# Substitutions in a minibinder against a 4Fe-4S ferredoxin-type protein

The target was a 4Fe-4S ferredoxin-type domain-containing protein.

Target sequence: MAIMITDECINCGACEPECPNTAIYEGGIEWTWAGGTTLKEVTLPDGTVVDATEKQEPVSDEFYYIVTDKCTECTGFHEEPQCAAVCPVDCCVDDPDHRETEEALLAKKVYMHGE

Starting binder sequence: SELMRRLRRFFSKRELRRHVMIVYRMVRRGLDLSRSEFERIFDRIFRRVRDREAIRMFIRKLFRLYLFMRRRYLAELANQ

The two are predicted to dock like this:
């Protein structure tokens, strides 16, 4: 499953540098597909093509947040999600709305990094 | 989380963040603490909190954070 940050977040910032895909952002900060990846363009499920450097609306204004579509659960990088491992209040948890197989998570890694 | 619910009985989010910032300062000062030394410091800080299990869990989380941050700090020094 993808990882999510709950509203229990204390905004300490410890999780952000641990993400291999730059999927974690401070609340209110716009994100990009290109950050932390080799992506130039992304084709969304509806067929829309997005420039990878285009700023995207923040997922949260109040808390650090994880961009679900950039989260691999650290599959192929680490034995466990590093954001969850480092969080001092355990607010980085499995997202029940985004259950993904190991195969799908590895495909995300290859998509974002070429390997 | 269960830990967060138990901690919030004693600390606001701002107080919890302040405690995390102590760990940041330890790392930036270059301290090399054993687990027991680290735990003694925080046991003293939290000595009045009645929920000793939640405090032990929190201190363990803080020590893991310390190890993550110290690893990153040492890697930065090696690149200088």
């Amino acid at each position: 499953m993808a990882i999510m940050i709950t509203d229990e977040c204390i905004n300490c910032g410890a999780c952000e540098p641990e993400c291999p895909n730059t999927a974690i952002y401070e609340g209110g900060i716009e994100w990009t597909w290109a950050g932390g990846t080799t992506l130039k363009e992304v084709t969304l499920p509806d067929g829309t093509v997005v420039d990878a450097t285009e700023k995207q609306e923040p997922v949260s204004d109040e808390f650090y947040y994880i961009v679900t579509d950039k989260c691999t659960e650290c599959t192929g990088f680490h034995e466990e999600p590093q954001c969850a491992a480092v969080c001092p209040v355990d607010c980085c948890v499995d997202d029940p709305d985004h259950r993904e197989t190991e195969e799908a998570l590895l495909a995300k890694k290859v998509y974002m990094h070429g390997e | 989380s269960e830990l967060m619910r138990r901690l919030r009985r004693f600390f606001s989010k701002r107080e919890l963040r302040r405690h995390v910032m102590i760990v940041y300062r330890m790392v930036r000062r270059g301290l090399d603490l054993s687990r027991s030394e680290f735990e003694r410091i925080f046991d003293r800080i939290f000595r009045r909190v009645r929920d000793r299990e939640a405090i032990r869990m929190f201190i363990r989380k803080l020590f893991r954070l310390y190890l993550f941050m110290r690893r990153r700090y040492l890697a930065e020094l090696a690149n200088q």

All structures and outcomes described here were predicted by computation, and none was measured.

## Step 1: Met4His and Phe68Asn

In the starting binder, Met4 lay against target Glu8 and Val89, while Phe68 covered target Glu18, Gln82, Ala85 and Val86. Predicted affinity after Met4His and Phe68Asn stood far below that of the starting design, which remained the parent sequence.

The variant could not be placed reliably on the target. Trading a broad aromatic ring for a small amide probably removed useful packing, although His4 may have shared the blame.

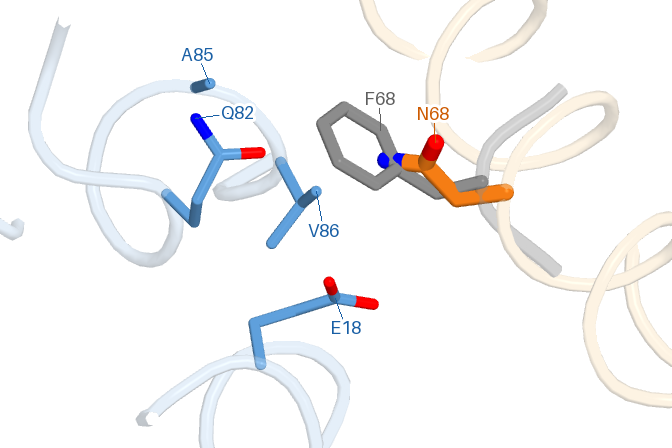
Phe68Asn is shown with the old side chain in gray, the new one in orange, and target Glu18, Gln82, Ala85 and Val86 in blue. Each close-up shows one of several predicted models, with close polar atoms joined by dashes; the text goes by what most predictions agree on, which may be fewer bonds.

## Step 2: Lys13Met

Binder Lys13, in helix 2, hydrogen-bonded to the backbone of target Asp7 and rested against Glu8 and Ile10 of the same loop. The Lys13Met variant's predicted affinity sank far below that of the parent sequence.

No trustworthy binding mode emerged. Methionine keeps a long, flexible chain but has no ammonium group, so the likely losses were the hydrogen bond and a positive charge beside an acidic loop.

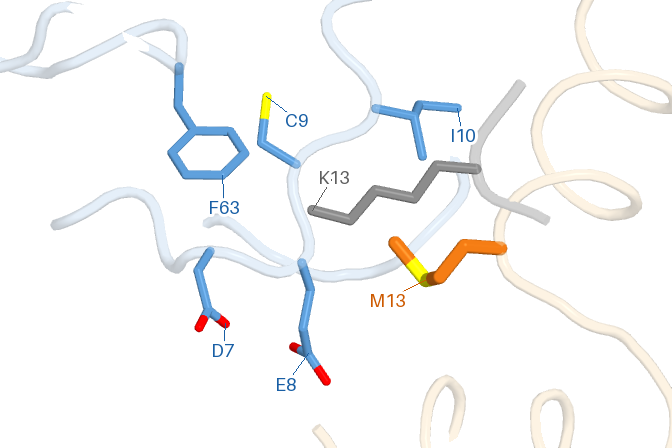
Lys13Met is shown with target Asp7, Glu8, Cys9, Ile10 and Phe63.

## Step 3: Lys61Arg

Binder Lys61, in helix 4, touched target Pro88 and Asp90 and formed a salt bridge with the latter. With Lys61Arg, the design was predicted to be a looser binder than the parent sequence and was set aside.

Arg61 kept the salt bridge and the proline contact, stopped packing against target Asp90, and added hydrogen bonds to the backbone of target Ala84 and Cys87. These contacts did not readily explain the decline.

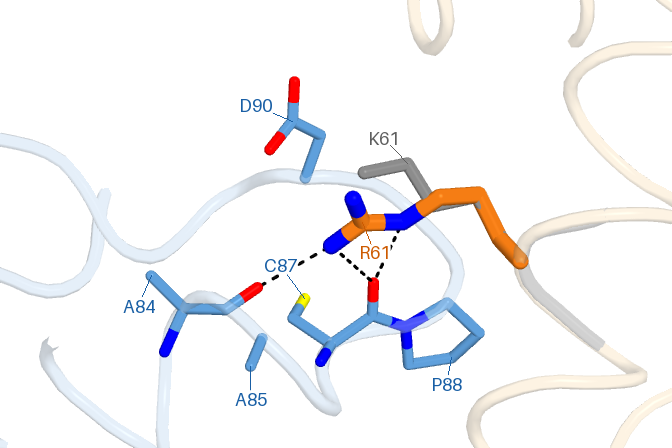
Lys61Arg is shown with target Ala84, Ala85, Cys87, Pro88 and Asp90.

## Step 4: Met4Asn and Lys13Gly

Binder Met4 and Lys13 both touched target Glu8, and the lysine also bonded to the backbone of target Asp7. For the Met4Asn and Lys13Gly variant, modelled binding deteriorated sharply relative to the parent sequence.

Its position on the target was uncertain. Glycine removes the side chain and tends to destabilize a helix, which could have been enough, but the effect of Asn4 was not separated.

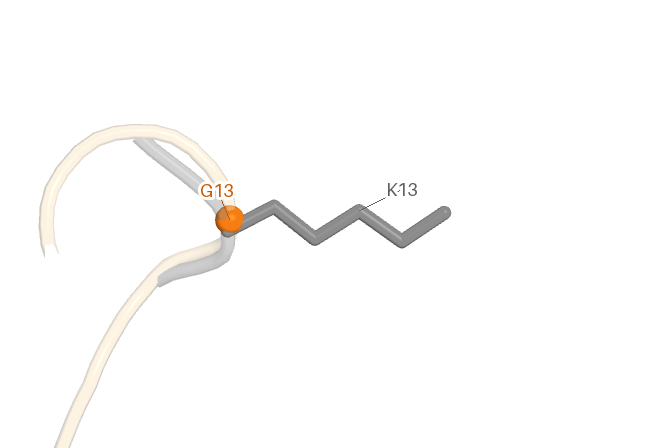
Lys13Gly is shown with the old binder laid onto the new pose and no target residue close enough to draw.

## Step 5: Arg64Glu

Binder Arg64, in helix 4, made a salt bridge with target Glu80 and leaned on target Ala85. Computed affinity after Arg64Glu fell far short of that of the parent sequence.

The prediction gave no dependable complex. Reversing the charge would have put a carboxylate near target Glu80, probably turning attraction into repulsion.

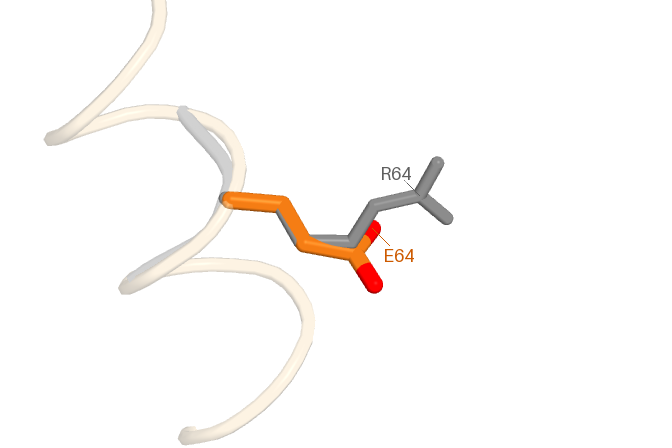
Arg64Glu is shown with the old binder superposed on the new pose and no target residue in range.

## Step 6: Ser1Asn and Arg5Asn

Binder Ser1 hydrogen-bonded through its backbone to target Glu8, bonded to the backbone of target Val89 and touched target Asp90. Binder Arg5, in helix 1, had no consistent partner on the target. With Ser1Asn and Arg5Asn, the variant's expected affinity dropped far below that of the parent sequence.

No reliable placement was found. Asparagine may have fitted poorly where the small serine sat, or losing the arginine may have weakened attraction to this acidic target.

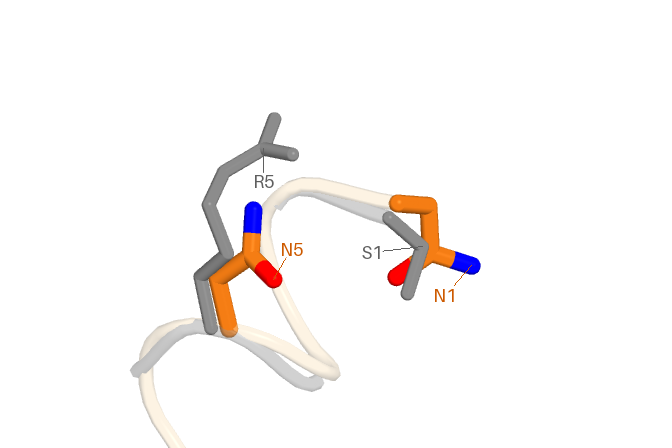
Ser1Asn and Arg5Asn are shown with the old binder overlaid on the new pose and no target residue near enough to draw.

## Step 7: Phe58Leu

Binder Phe58, in helix 4, sat against target Pro88. Phe58Leu gave what was predicted to be a much looser binder than the parent sequence.

The bound arrangement was left in doubt. Aromatic faces pack well on proline rings, and the smaller, branched leucine probably could not supply the same surface, despite being hydrophobic.

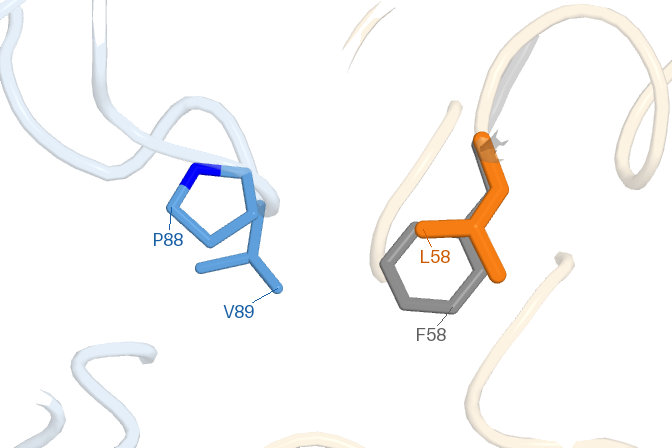
Phe58Leu is shown with target Pro88 and Val89.

## Step 8: Lys13Arg and Arg64Met

Binder Lys13 engaged target Asp7, Glu8 and Ile10, while binder Arg64 engaged target Glu80 and Ala85. For the Lys13Arg and Arg64Met variant, predicted binding was far weaker than for the parent sequence.

New contacts could not be assigned with confidence. Arginine preserved the charge at position 13 but may have been the wrong shape, and methionine could not form a salt bridge. Either could have been responsible.

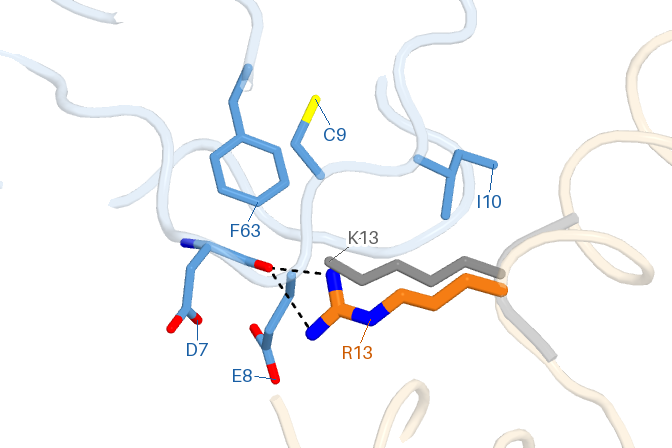
Lys13Arg is shown beside target Asp7 through Ile10 and Phe63.

## Step 9: Met4Ala

Binder Met4, in helix 1, lay against target Glu8 and Val89. Predicted affinity after Met4Ala stood above that of the parent sequence, and this variant became the new parent.

Ala4 still touched target Glu8 but no longer reached target Val89. Nearby, binder Ser1 gained a hydrogen bond to the backbone of target Asp90, and binder Lys13 gained one to that of target Cys9. The small, helix-favoring alanine may have let its neighbors settle more closely onto these loops.

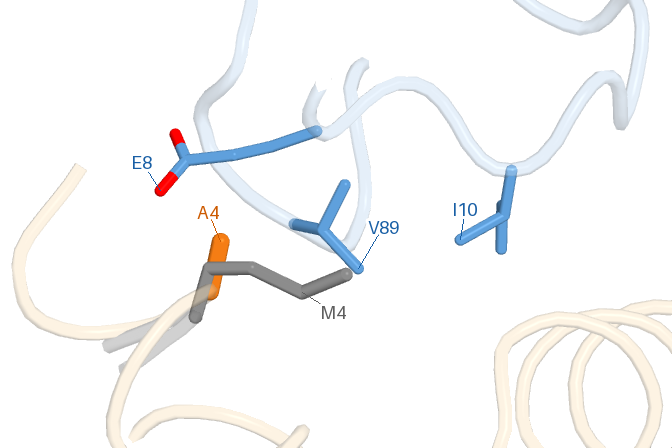
Met4Ala is shown with target Glu8, Ile10 and Val89.

## Step 10: Lys13Ile and Arg71Leu

Binder Lys13 now bonded to the backbone of target Asp7 and Cys9, while binder Arg71, in helix 4, only grazed target Glu18 and Gln82. The Lys13Ile and Arg71Leu variant's computed affinity sank far below that of the parent sequence.

No convincing complex resulted. Both substitutions replaced a positive group with hydrocarbon near acidic target residues, a plausible cost that could not be apportioned between them.

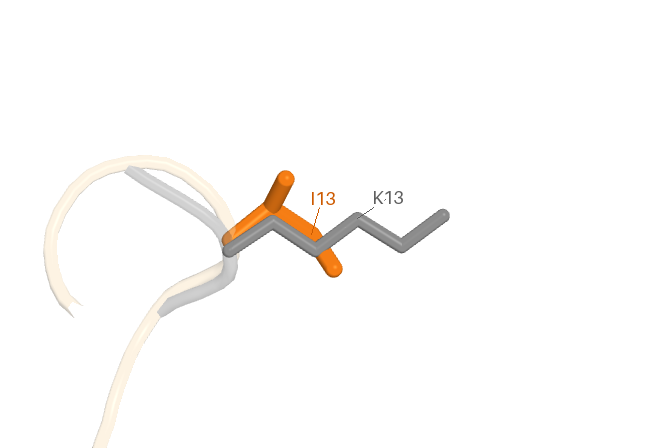
Lys13Ile is shown with the old binder laid onto the new pose and no target residue within drawing distance.

## Step 11: Lys13Trp and Arg64Phe

Binder Lys13 held the target loop from Asp7 to Ile10, and binder Arg64 still paired with target Glu80 and touched target Ala85. Together, Lys13Trp and Arg64Phe produced a far looser predicted binder than the parent sequence.

Its docking was again uncertain. Bulky rings may have crowded the interface, and the lost positive charges probably mattered too.

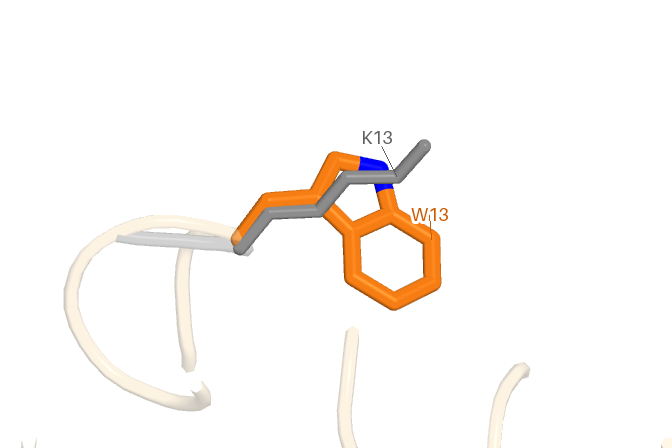
Lys13Trp is shown with the old binder superposed on the new pose and no target residue close enough to include.

## Step 12: Leu31Glu and Lys61Arg

Binder Leu31 lay in a loop without lasting target contact, while binder Lys61 touched target Pro88 and formed a salt bridge with target Asp90. For the Leu31Glu and Lys61Arg variant, predicted binding improved over the parent sequence, and both substitutions were carried forward alongside Met4Ala.

Glu31 made no lasting contact either. Arg61 bonded to the backbone of target Ala84 and Cys87, as suits a guanidinium group, and kept the lysine's contacts, including the packing against target Asp90 lost in step 3. Binder Arg64 gave up its salt bridge to target Glu80. Since Lys61Arg alone had been unfavorable, the gain may have depended on Glu31, on the Ala4 background, or on both.

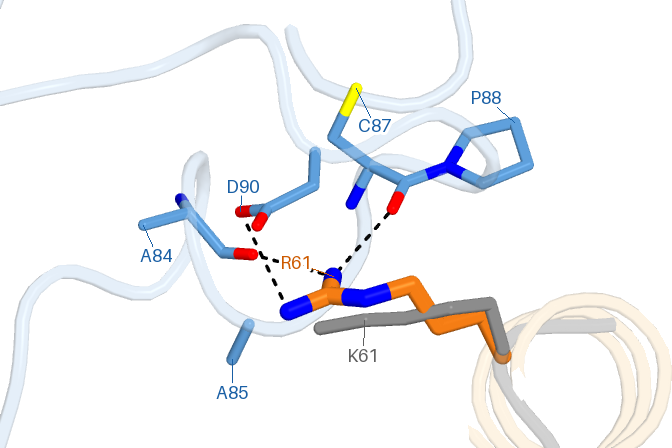
Lys61Arg is shown among target Ala84, Ala85, Cys87, Pro88 and Asp90.

## Step 13: Arg50Ser

Binder Arg50 occupied a loop and made no regular contact with the target. Modelled affinity after Arg50Ser stood about level with that of the parent sequence, which was retained.

Ser50 also found no partner, suggesting that not every positive charge on the binder mattered.

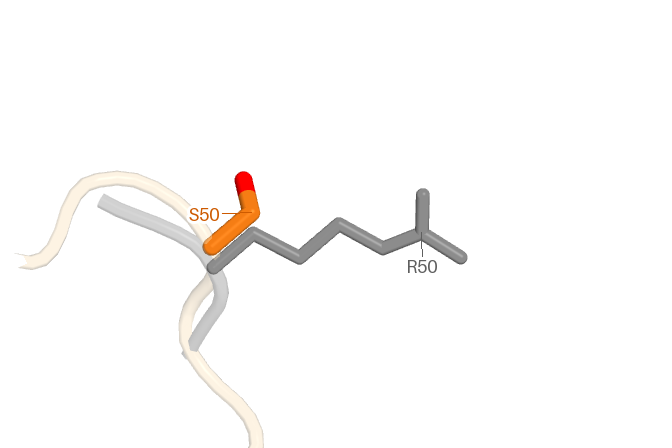
Arg50Ser is shown with no target residue near enough to draw.

## Step 14: Met57Leu

Binder Met57 lay in helix 4 but, unlike its neighbor Phe58, did not consistently touch the target. The Met57Leu variant's predicted affinity stayed roughly level with that of the parent sequence, and the substitution was not kept.

Leu57 likewise stayed out of the interface, where exchanging similar hydrophobic residues probably changed little.

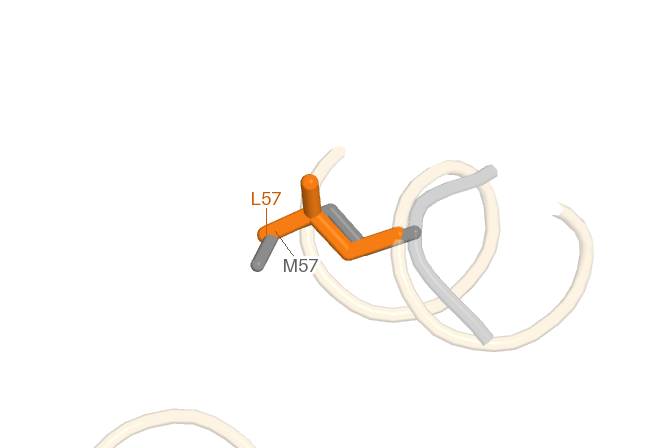
Met57Leu is shown with no target residue in range.

## Step 15: Arg48Glu

Binder Arg48 was another loop residue without a stable target contact. With Arg48Glu, the design was predicted to bind about as tightly as the parent sequence, which stayed in place.

Glu48 did not engage the target either. The contrast with Arg64Glu suggested that the cost of reversing a charge depended on its closeness to the target's acidic groups.

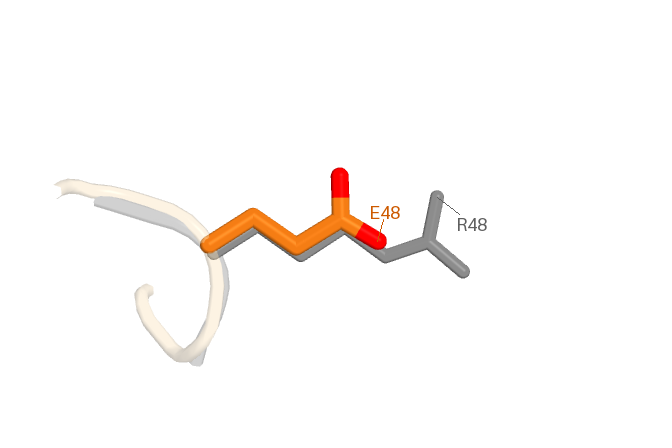
Arg48Glu is shown with no target residue close enough to appear.

## Step 16: Lys13Phe and Arg71Asn

Binder Lys13 bonded to the backbone of target Asp7 and lay against target Glu8 and Ile10, while binder Arg71 formed a salt bridge with target Glu18. For the Lys13Phe and Arg71Asn variant, predicted binding deteriorated, and the parent sequence was kept.

Phe13 preserved the packing but lost the hydrogen bond, Asn71 made no persistent contact, and binder Arg64 no longer rested on target Ala85. The missing polar interactions probably explained the decline, though neither substitution was tested alone.

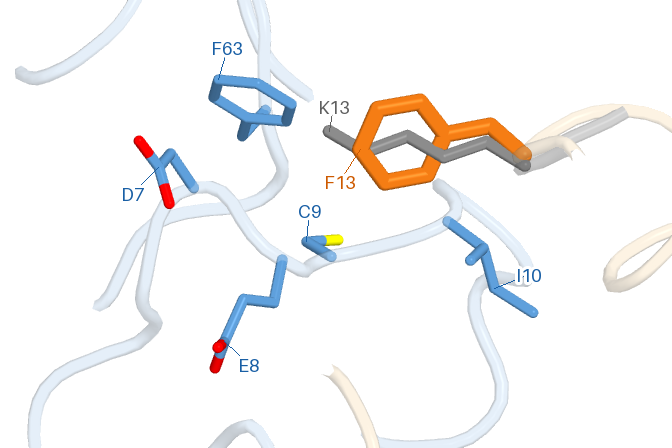
Lys13Phe is shown with target Asp7, Glu8, Cys9, Ile10 and Phe63.

## The final design and what the target wants

The best design came from step 12 and carried Met4Ala, Leu31Glu and Lys61Arg. Its predicted binding was far better than that of the starting design, and its interface was modelled with confidence.

Final binder sequence: SELARRLRRFFSKRELRRHVMIVYRMVRRGEDLSRSEFERIFDRIFRRVRDREAIRMFIRRLFRLYLFMRRRYLAELANQ

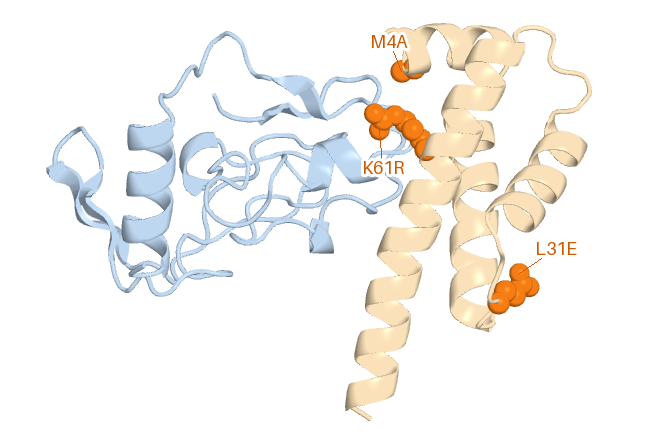
The whole final complex is shown with the target in pale blue, the binder in pale orange, and the side chains that differ from the start as orange spheres.

The predictions favored a hydrophobic center. Binder Val20, Phe58 and Leu65 gathered around target Pro88, with phenylalanine strongly preferred to leucine at position 58. Binder Leu16 covered target Ile10, and the ring of binder Phe68 spanned target Glu18, Gln82, Ala85 and Val86.

Around that center, they favored positive side chains that could reach backbone carbonyls and acidic groups: binder Lys13 at target Asp7, Arg61 at target Ala84, Cys87 and Asp90, and Arg71 and Arg72 at target Glu18. Binder Ser1, Arg17, Tyr24 and Arg64 also hydrogen-bonded to the target backbone. A small alanine suited binder position 4, and Arg61 was favored only in company with Ala4 and Glu31.

Binder positions 48, 50 and 57 tolerated the substitutions tried. The predictions argued against replacing binder Lys13, shrinking the interface aromatics, or placing a negative charge opposite the target's carboxylates.